The target was a phosphate ABC transporter substrate-binding protein from Pseudoalteromonas.

Target sequence: MKIFKAIFFLTVLSSIVTTTSSAALSVVVNKNNTSELSEAQVKNIFMGKLGQFTDGTEAVPVLFEAGKGARTAFDDTVLQRNTSQVDAVWSKLIFTGRRSPPLQAKDASEVLKEISSNPKAIGYLESGDVTDSVRVLATF

Starting antibody Fv, with heavy (HC) and light (LC) chains each numbered sequentially: VH: QVQLVQSGAEVKKPGASVKVSCKASGYTFTGAVIHWVRQAPGQGLEWMGRIDPEDGDTKYAPRLQDRVTMTRDTSTSTVYMELSSLRSEDTAVYYCARDSQLSFDYWGQGTTVTVSS VL: DVVMTQSPLSLPVTLGQPASISCKSSQSLQFSNGWTFLNWFQQRPGQSPRRLIYEVSKRDSGVPDRFSGSGSGTDFTLKISRVEAEDVGVYYCMQVKQDLVTFGQGTRLEIK

This is the structural model for those sequences.
């Protein structure tokens, strides 16, 4: 019988360290945007099912272009969809006139610029790319 | 390596139906809407409708909605367009095309359908 | 319904010279956030259509830079700076709005 809880916790801590195999993702908004959103509301915004913050003001999602920045990681881990599936959802919403196209960014600096200058914008970054120019609303 | 490969040419009599297939490969089949477009000889392109392969949702051009049906088979990554009550003016090349953010980035090779007595 | 009108419908051009094709919509194609989904396709003789331009002015992969798109609102233009023999074919503009797709009538480009 193993006599060390510490060995079991070290094995579990090694398994917990594997939870960092993907970089953490931060959902970001303008510093003047004080809205709070649940994880479900964040997911619904980025899938086009919800178009506003809790105070009723418009939420304008900022997506990376396919294959850029944190796009694949966010789609896979947060939205539980591949990028083609996410793009297909948005294509249909835009096609039918139910949503305006999301803003697009090529890299983290474009996300930061858009978020810092647009009170309605909501985007995401790898957590290591976050700066003081934006407010973190959620971390995944 | 995205490909849309369509079924072969068809010759039909007026009043019959035709079913054209479009097999997708090189991407996640359910991840993109497929459109159908036809072109009569010497004429322009006419949009017929689209299908979302994920749930089978369809929208048809109003001029054709009484006669066109689009379906899919996810196990074979294939969409189908069926046009019924054929007339001579339905003689055309029929194309499938993949939607990419309100554009058509890949097209099938076309299927010639000839309607003659 | 959105009507897309191309001009000219027939465009004979001397090799090496520029060509310009107009596409006009019966209503603005601009979304409230400024996006416009106006597309240009080339169909060479005996071939399927091929995408040239999407989102008004973005060239598709493999499209030569002698092709350019421009315009806004209701008025759009495809330009070819120097026509080559391989450019022979029919050019279509296309719009997508409100779950409907509309093509222009096509412009047949020929070498004279």

All structures and binding effects described here were inferred by computation, and none was measured.

Once HC Gly31Glu + HC Leu102His was introduced, the antibody became a weaker predicted binder. HC Gly31 in CDR-H1 had grazed the target's Ser84 and Ala88, while HC Leu102 in CDR-H3 had rested against its Ile94. The variant could not be placed reliably. A polar histidine may have suited Ile94 poorly, but the two effects could not be separated.

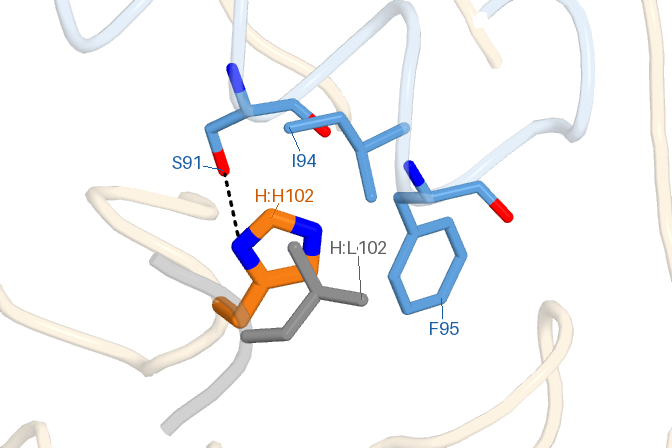
HC Leu102His beside target Ser91, Ile94 and Phe95, with the old side chain gray, the new one orange and target residues blue. In every panel, a dashed line is a polar contact in that particular model; the text goes by what most predictions agree on, which may be fewer bonds.

The LC Asp99Glu variant's predicted affinity was roughly maintained. In CDR-L3, the aspartate had touched the target's Phe95 and Thr96, whereas the longer glutamate kept the charge and lay against Thr96 only. The starting design remained the running best.

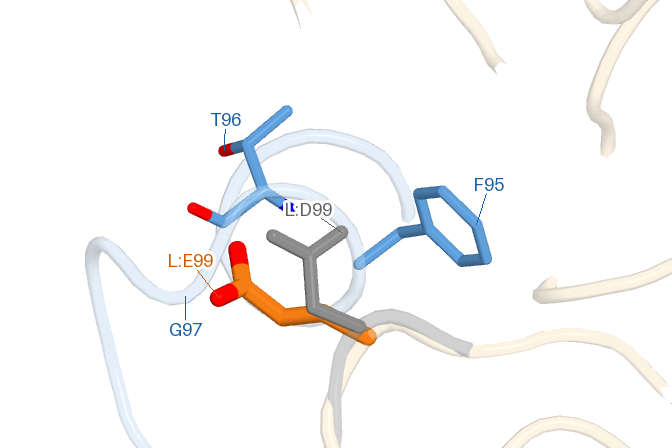
LC Asp99Glu near target Phe95, Thr96 and Gly97, with the old binder overlaid on the new pose.

With HC Leu102Phe + LC Asn33Arg, the antibody was expected to bind worse. The pair replaced the leucine against target Ile94 and a CDR-L1 asparagine that hydrogen-bonded to the backbone of target Pro101. Both replacements were bulkier and may have crowded the site, though no dependable pose was available to show this.

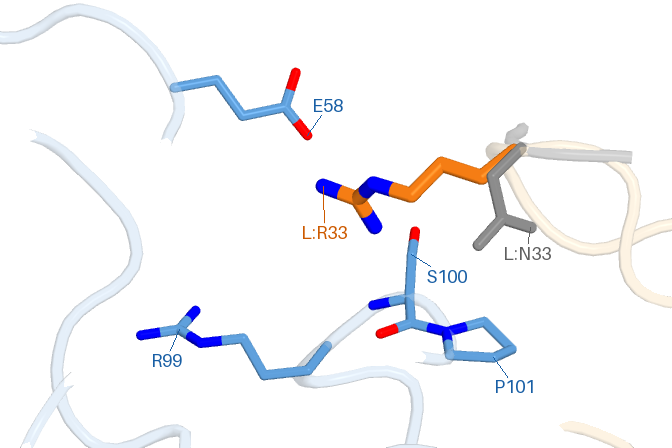
LC Asn33Arg near target Arg99, Ser100 and Pro101, with the variant overlaid on the earlier pose.

LC Trp35Arg, compared with the running best, produced far tighter modelled binding. This CDR-L1 tryptophan had contacted only Pro101 of the target. Arginine kept that contact, hydrogen-bonded to the neighboring Pro102 backbone, and both touched and hydrogen-bonded to Gln104. LC Lys58 also gained a salt bridge to target Glu65 and a hydrogen bond to Gln104. The wider hold on this loop and strand probably explained the gain, and the variant became the running best.

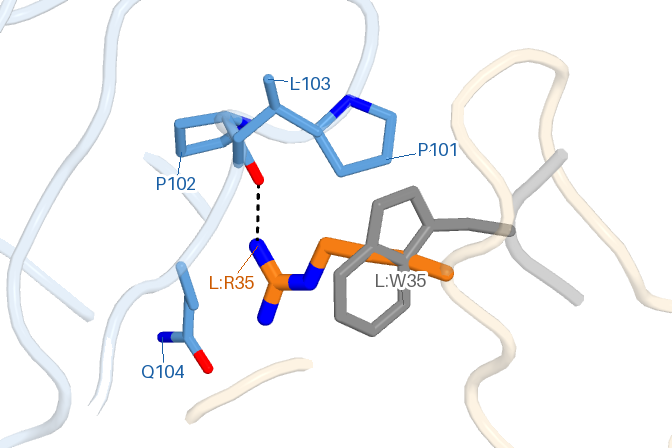
LC Trp35Arg with target Pro101, Pro102, Leu103 and Gln104.

Incorporating HC Val33Ser + LC Asp99Glu was predicted to boost affinity greatly. In CDR-H1, the small serine largely gave up the valine's contact with target Lys92, and the HC Thr30 backbone gained a hydrogen bond to that lysine. LC Glu99 kept the packing and backbone hydrogen bond that the aspartate now made with target Phe95, and added Thr96. The hydrogen bond from LC Arg35 to target Gln104 and the LC Lys58 salt bridge were lost.

Since LC Asp99Glu alone had been neutral, a more polar setting for target Lys92 may have helped, but that test used a different background and the credit remained unresolved. Both substitutions were carried forward.

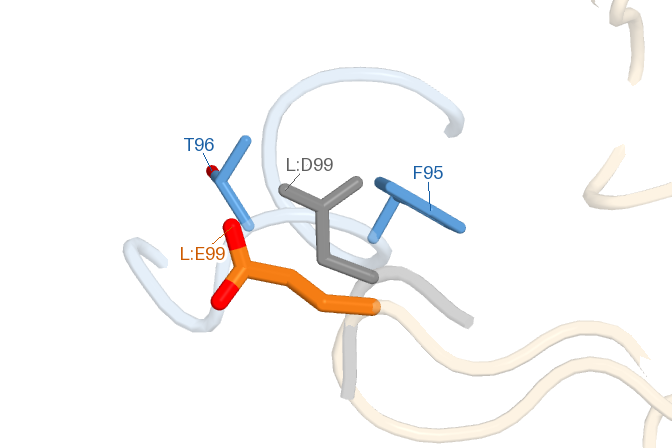
LC Asp99Glu with target Phe95 and Thr96.

Once HC His35Tyr + LC Arg35Tyr was introduced, the antibody became a weaker binder in the model. The HC tyrosine scarcely reached target Phe95, against which the histidine had packed. The LC tyrosine lay against target Pro101 and Leu103 and bonded to the backbone of Gln104 instead of Pro102. The pose shifted, and target Lys92 traded its salt bridge with HC Glu54 for others with HC Asp55 and HC Asp57. Neither tyrosine could be blamed alone.

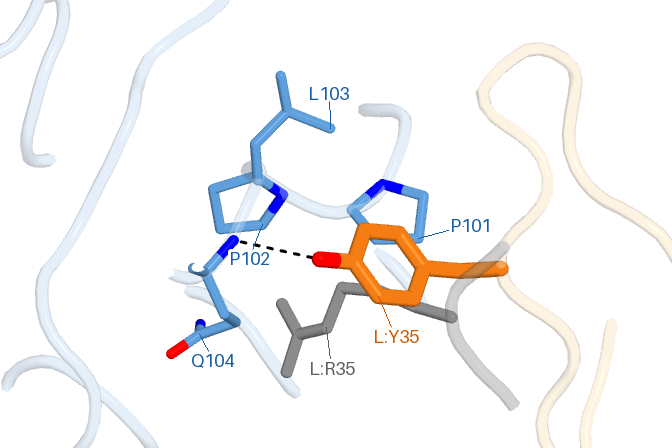
LC Arg35Tyr with target Pro101, Pro102, Leu103 and Gln104.

The HC Gly31Asp variant's computed affinity increased. Glycine had only brushed the target helix. Aspartate formed a salt bridge with target Arg81, a hydrogen bond to Gln85, and packing and a backbone hydrogen bond with Val89. HC Tyr27, HC Arg98 and HC Ser100 also gained contacts at target Gln85 or Ser84. The short acid seemed to anchor CDR-H1 beside a positive charge, and this variant became the running best. Glutamate had been tried here only alongside a second substitution, so the two acids could not be compared directly.

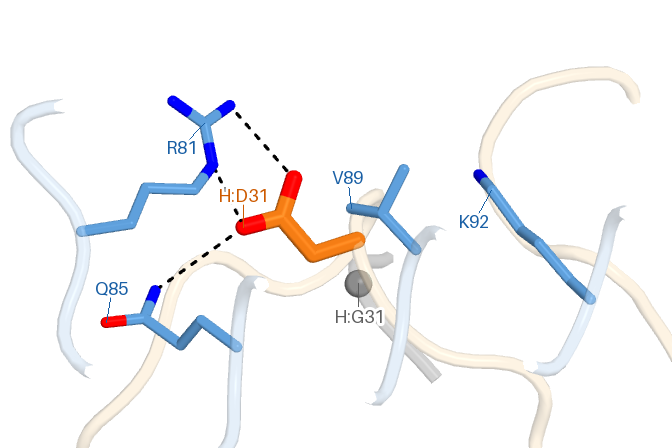
HC Gly31Asp with target Arg81, Gln85, Val89 and Lys92.

With HC Ser100His, the antibody was expected to bind worse. This CDR-H3 serine had sat against target Ala88 and hydrogen-bonded to the backbones of Ser84 and Ala88. Histidine leaned on Ser84 and Asp87 without those bonds, and CDR-H1 lost some contacts with target Gln85 and Arg81. The ring was probably too large for such a close approach to the helix.

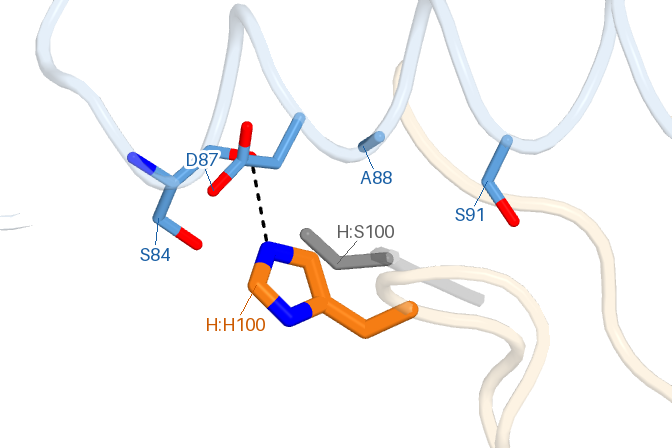
HC Ser100His with target Ser84, Asp87, Ala88 and Ser91.

LC Arg35Trp, compared with the running best, produced about equivalent predicted binding. The restored tryptophan now matched arginine, touching target Pro101 and Gln104 and hydrogen-bonding to the Pro102 backbone. In the starting design it had reached only Pro101, which suggested that these contacts mattered more than the charge and depended on the rest of the interface. Arginine was retained.

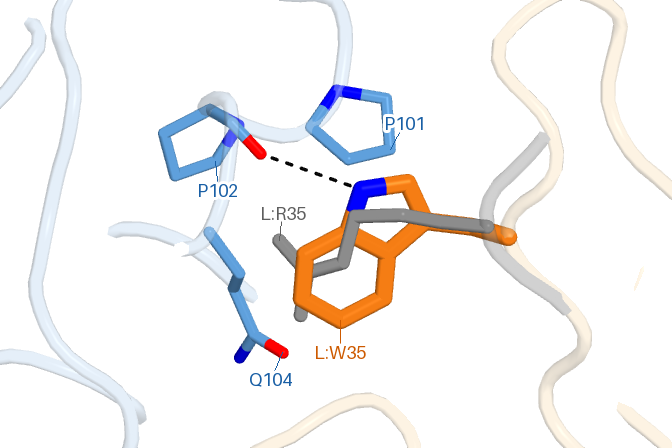
LC Arg35Trp with target Pro101, Pro102 and Gln104.

Incorporating LC Val101Thr was predicted to reduce affinity. Both side chains made only glancing contact with target Phe95 from CDR-L3. Elsewhere, the backbone hydrogen bond between HC Asp31 and target Val89 disappeared. A hydroxyl may have been unwelcome near the aromatic ring, but the local contacts did not explain the result.

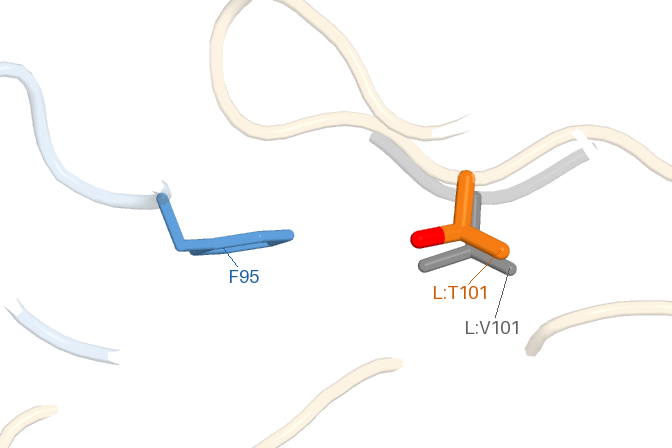
LC Val101Thr with target Phe95.

Once HC Leu102Ala was introduced, the antibody became a far weaker predicted binder. The backbone hydrogen bond to target Ser91 survived, but all the leucine's packing against Ser91, Ile94 and Phe95 was lost. A methyl group probably left this central, largely hydrophobic patch unfilled.

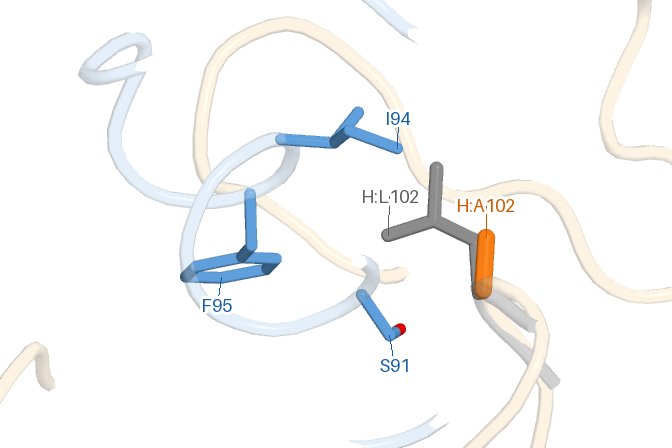
HC Leu102Ala with target Ser91, Ile94 and Phe95.

The HC Asp52Phe variant's modelled affinity decreased sharply. The CDR-H2 aspartate had formed a salt bridge with target Lys92. Phenylalanine touched Lys92 and Thr96 but offered no countercharge. The pose moved, and HC Tyr27, HC Thr28 and HC Thr30 lost contacts, suggesting that the charge pair helped position the heavy chain.

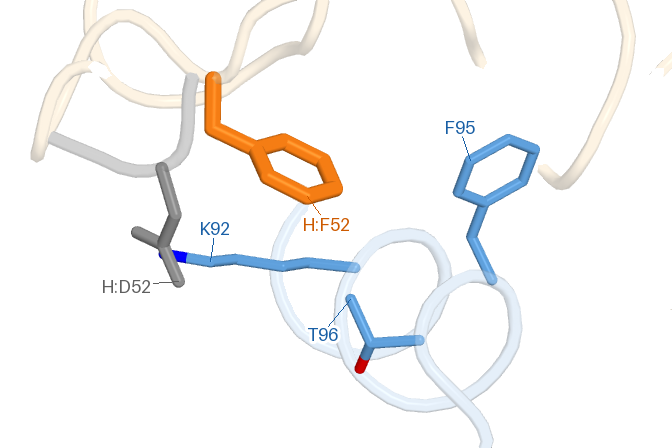
HC Asp52Phe with target Lys92, Phe95 and Thr96.

With HC Arg98Glu, the antibody was expected to bind about equally well. The arginine at the base of CDR-H3 had hydrogen-bonded to target Ser84, while glutamate only skimmed target Ala88. That bond appeared to contribute little, since even a charge reversal was tolerated. The running best was unchanged.

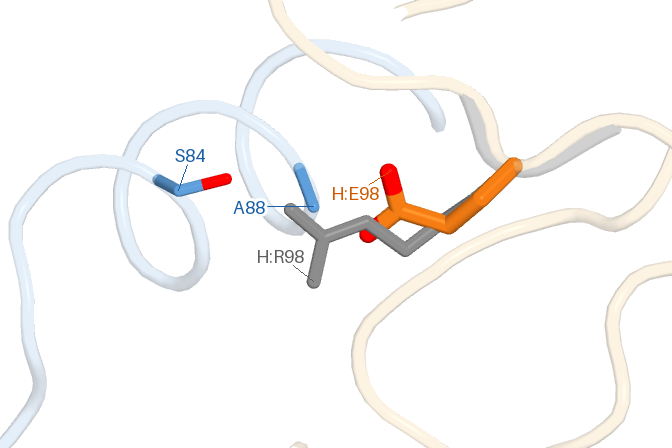
HC Arg98Glu with target Ser84 and Ala88.

LC Glu99Leu, compared with the running best, produced looser computed binding. Leucine still lay against target Phe95 and Thr96, so the local contacts gave no clear reason. Farther away, HC Ser100 lost its hydrogen bond to target Ala88, and LC Lys58 lost its packing against target Glu65.

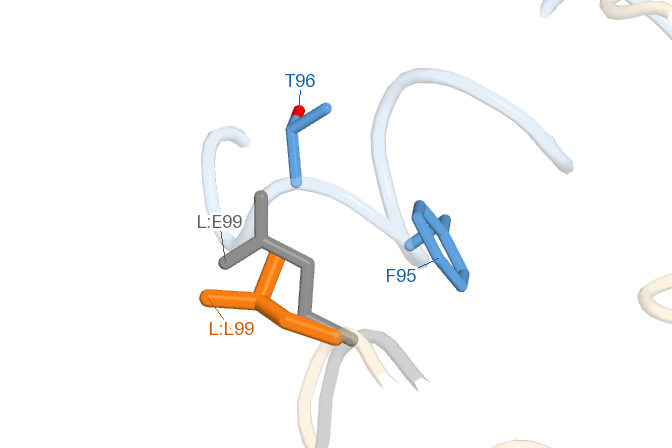
LC Glu99Leu with target Phe95 and Thr96.

Incorporating HC Arg50Glu was predicted to reduce affinity greatly. The CDR-H2 arginine had rested against target Phe95, and the variant yielded no trustworthy pose. A long, positively charged side chain can pair favorably with an aromatic ring, which the shorter, negative glutamate probably could not reproduce.

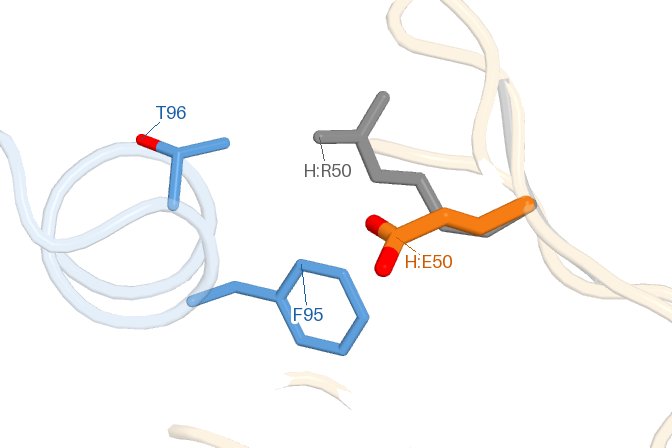
HC Arg50Glu near target Phe95 and Thr96, with the variant overlaid on the earlier pose.

Once HC Ser100Pro + LC Leu100Pro was introduced, the antibody became a far weaker binder in the model. The serine had hydrogen-bonded to the target helix, while the CDR-L3 leucine had hardly met target Phe95. The variant's placement was uncertain. Proline lacks a hydroxyl and a backbone NH and restricts loop shape, so either CDR could have been disrupted.

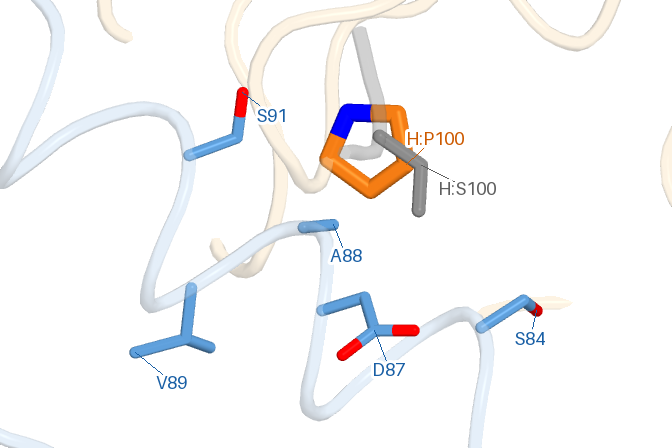
HC Ser100Pro near target Ser84, Asp87, Ala88 and Ser91, with the variant overlaid on the earlier pose.

The best design overall carried HC Gly31Asp + HC Val33Ser + LC Trp35Arg + LC Asp99Glu. It had a confidently modelled interface and was predicted to bind far better than the starting design.

Final sequence: VH: QVQLVQSGAEVKKPGASVKVSCKASGYTFTDASIHWVRQAPGQGLEWMGRIDPEDGDTKYAPRLQDRVTMTRDTSTSTVYMELSSLRSEDTAVYYCARDSQLSFDYWGQGTTVTVSS VL: DVVMTQSPLSLPVTLGQPASISCKSSQSLQFSNGRTFLNWFQQRPGQSPRRLIYEVSKRDSGVPDRFSGSGSGTDFTLKISRVEAEDVGVYYCMQVKQELVTFGQGTRLEIK

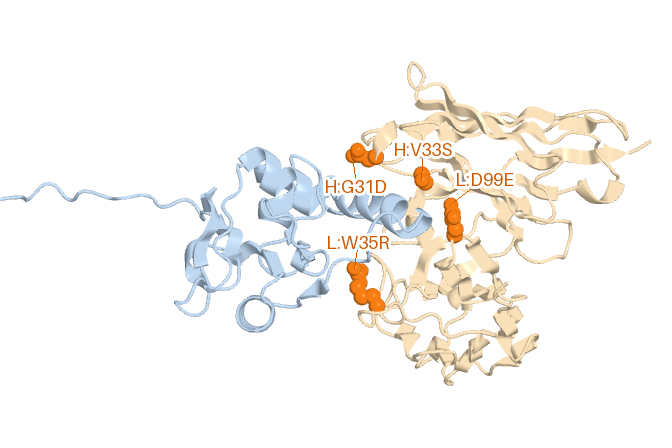
The final complex, with the target pale blue, the binder pale orange and side chains that differ from the start as orange spheres.

The predictions favored a binder that enclosed the target's Ile94 and Phe95 and made polar contacts on either side. At the center, they preferred a substantial aliphatic side chain such as HC Leu102, with HC Arg50 and HC His35 against Phe95, nonpolar LC Val101 nearby, and an acid rather than leucine at LC position 99.

On the helix side, they favored HC Asp52 opposite target Lys92, HC Asp31 opposite target Arg81, and a small hydrogen-bonding residue at HC position 100. HC Ser33 was favored together with LC Glu99. Along target Pro101 to Gln104, LC position 35 fared best when it both packed and bonded to the Pro102 backbone, as arginine did and tryptophan also could in the final background.

HC position 98 tolerated a charge reversal. The predictions argued against shrinking HC Leu102, enlarging HC Ser100, replacing HC Asp52 with a hydrophobic ring or reversing the charge of HC Arg50. Prolines in the two CDR3 loops and ring side chains at HC position 102 were also disfavored, though only as parts of paired substitutions.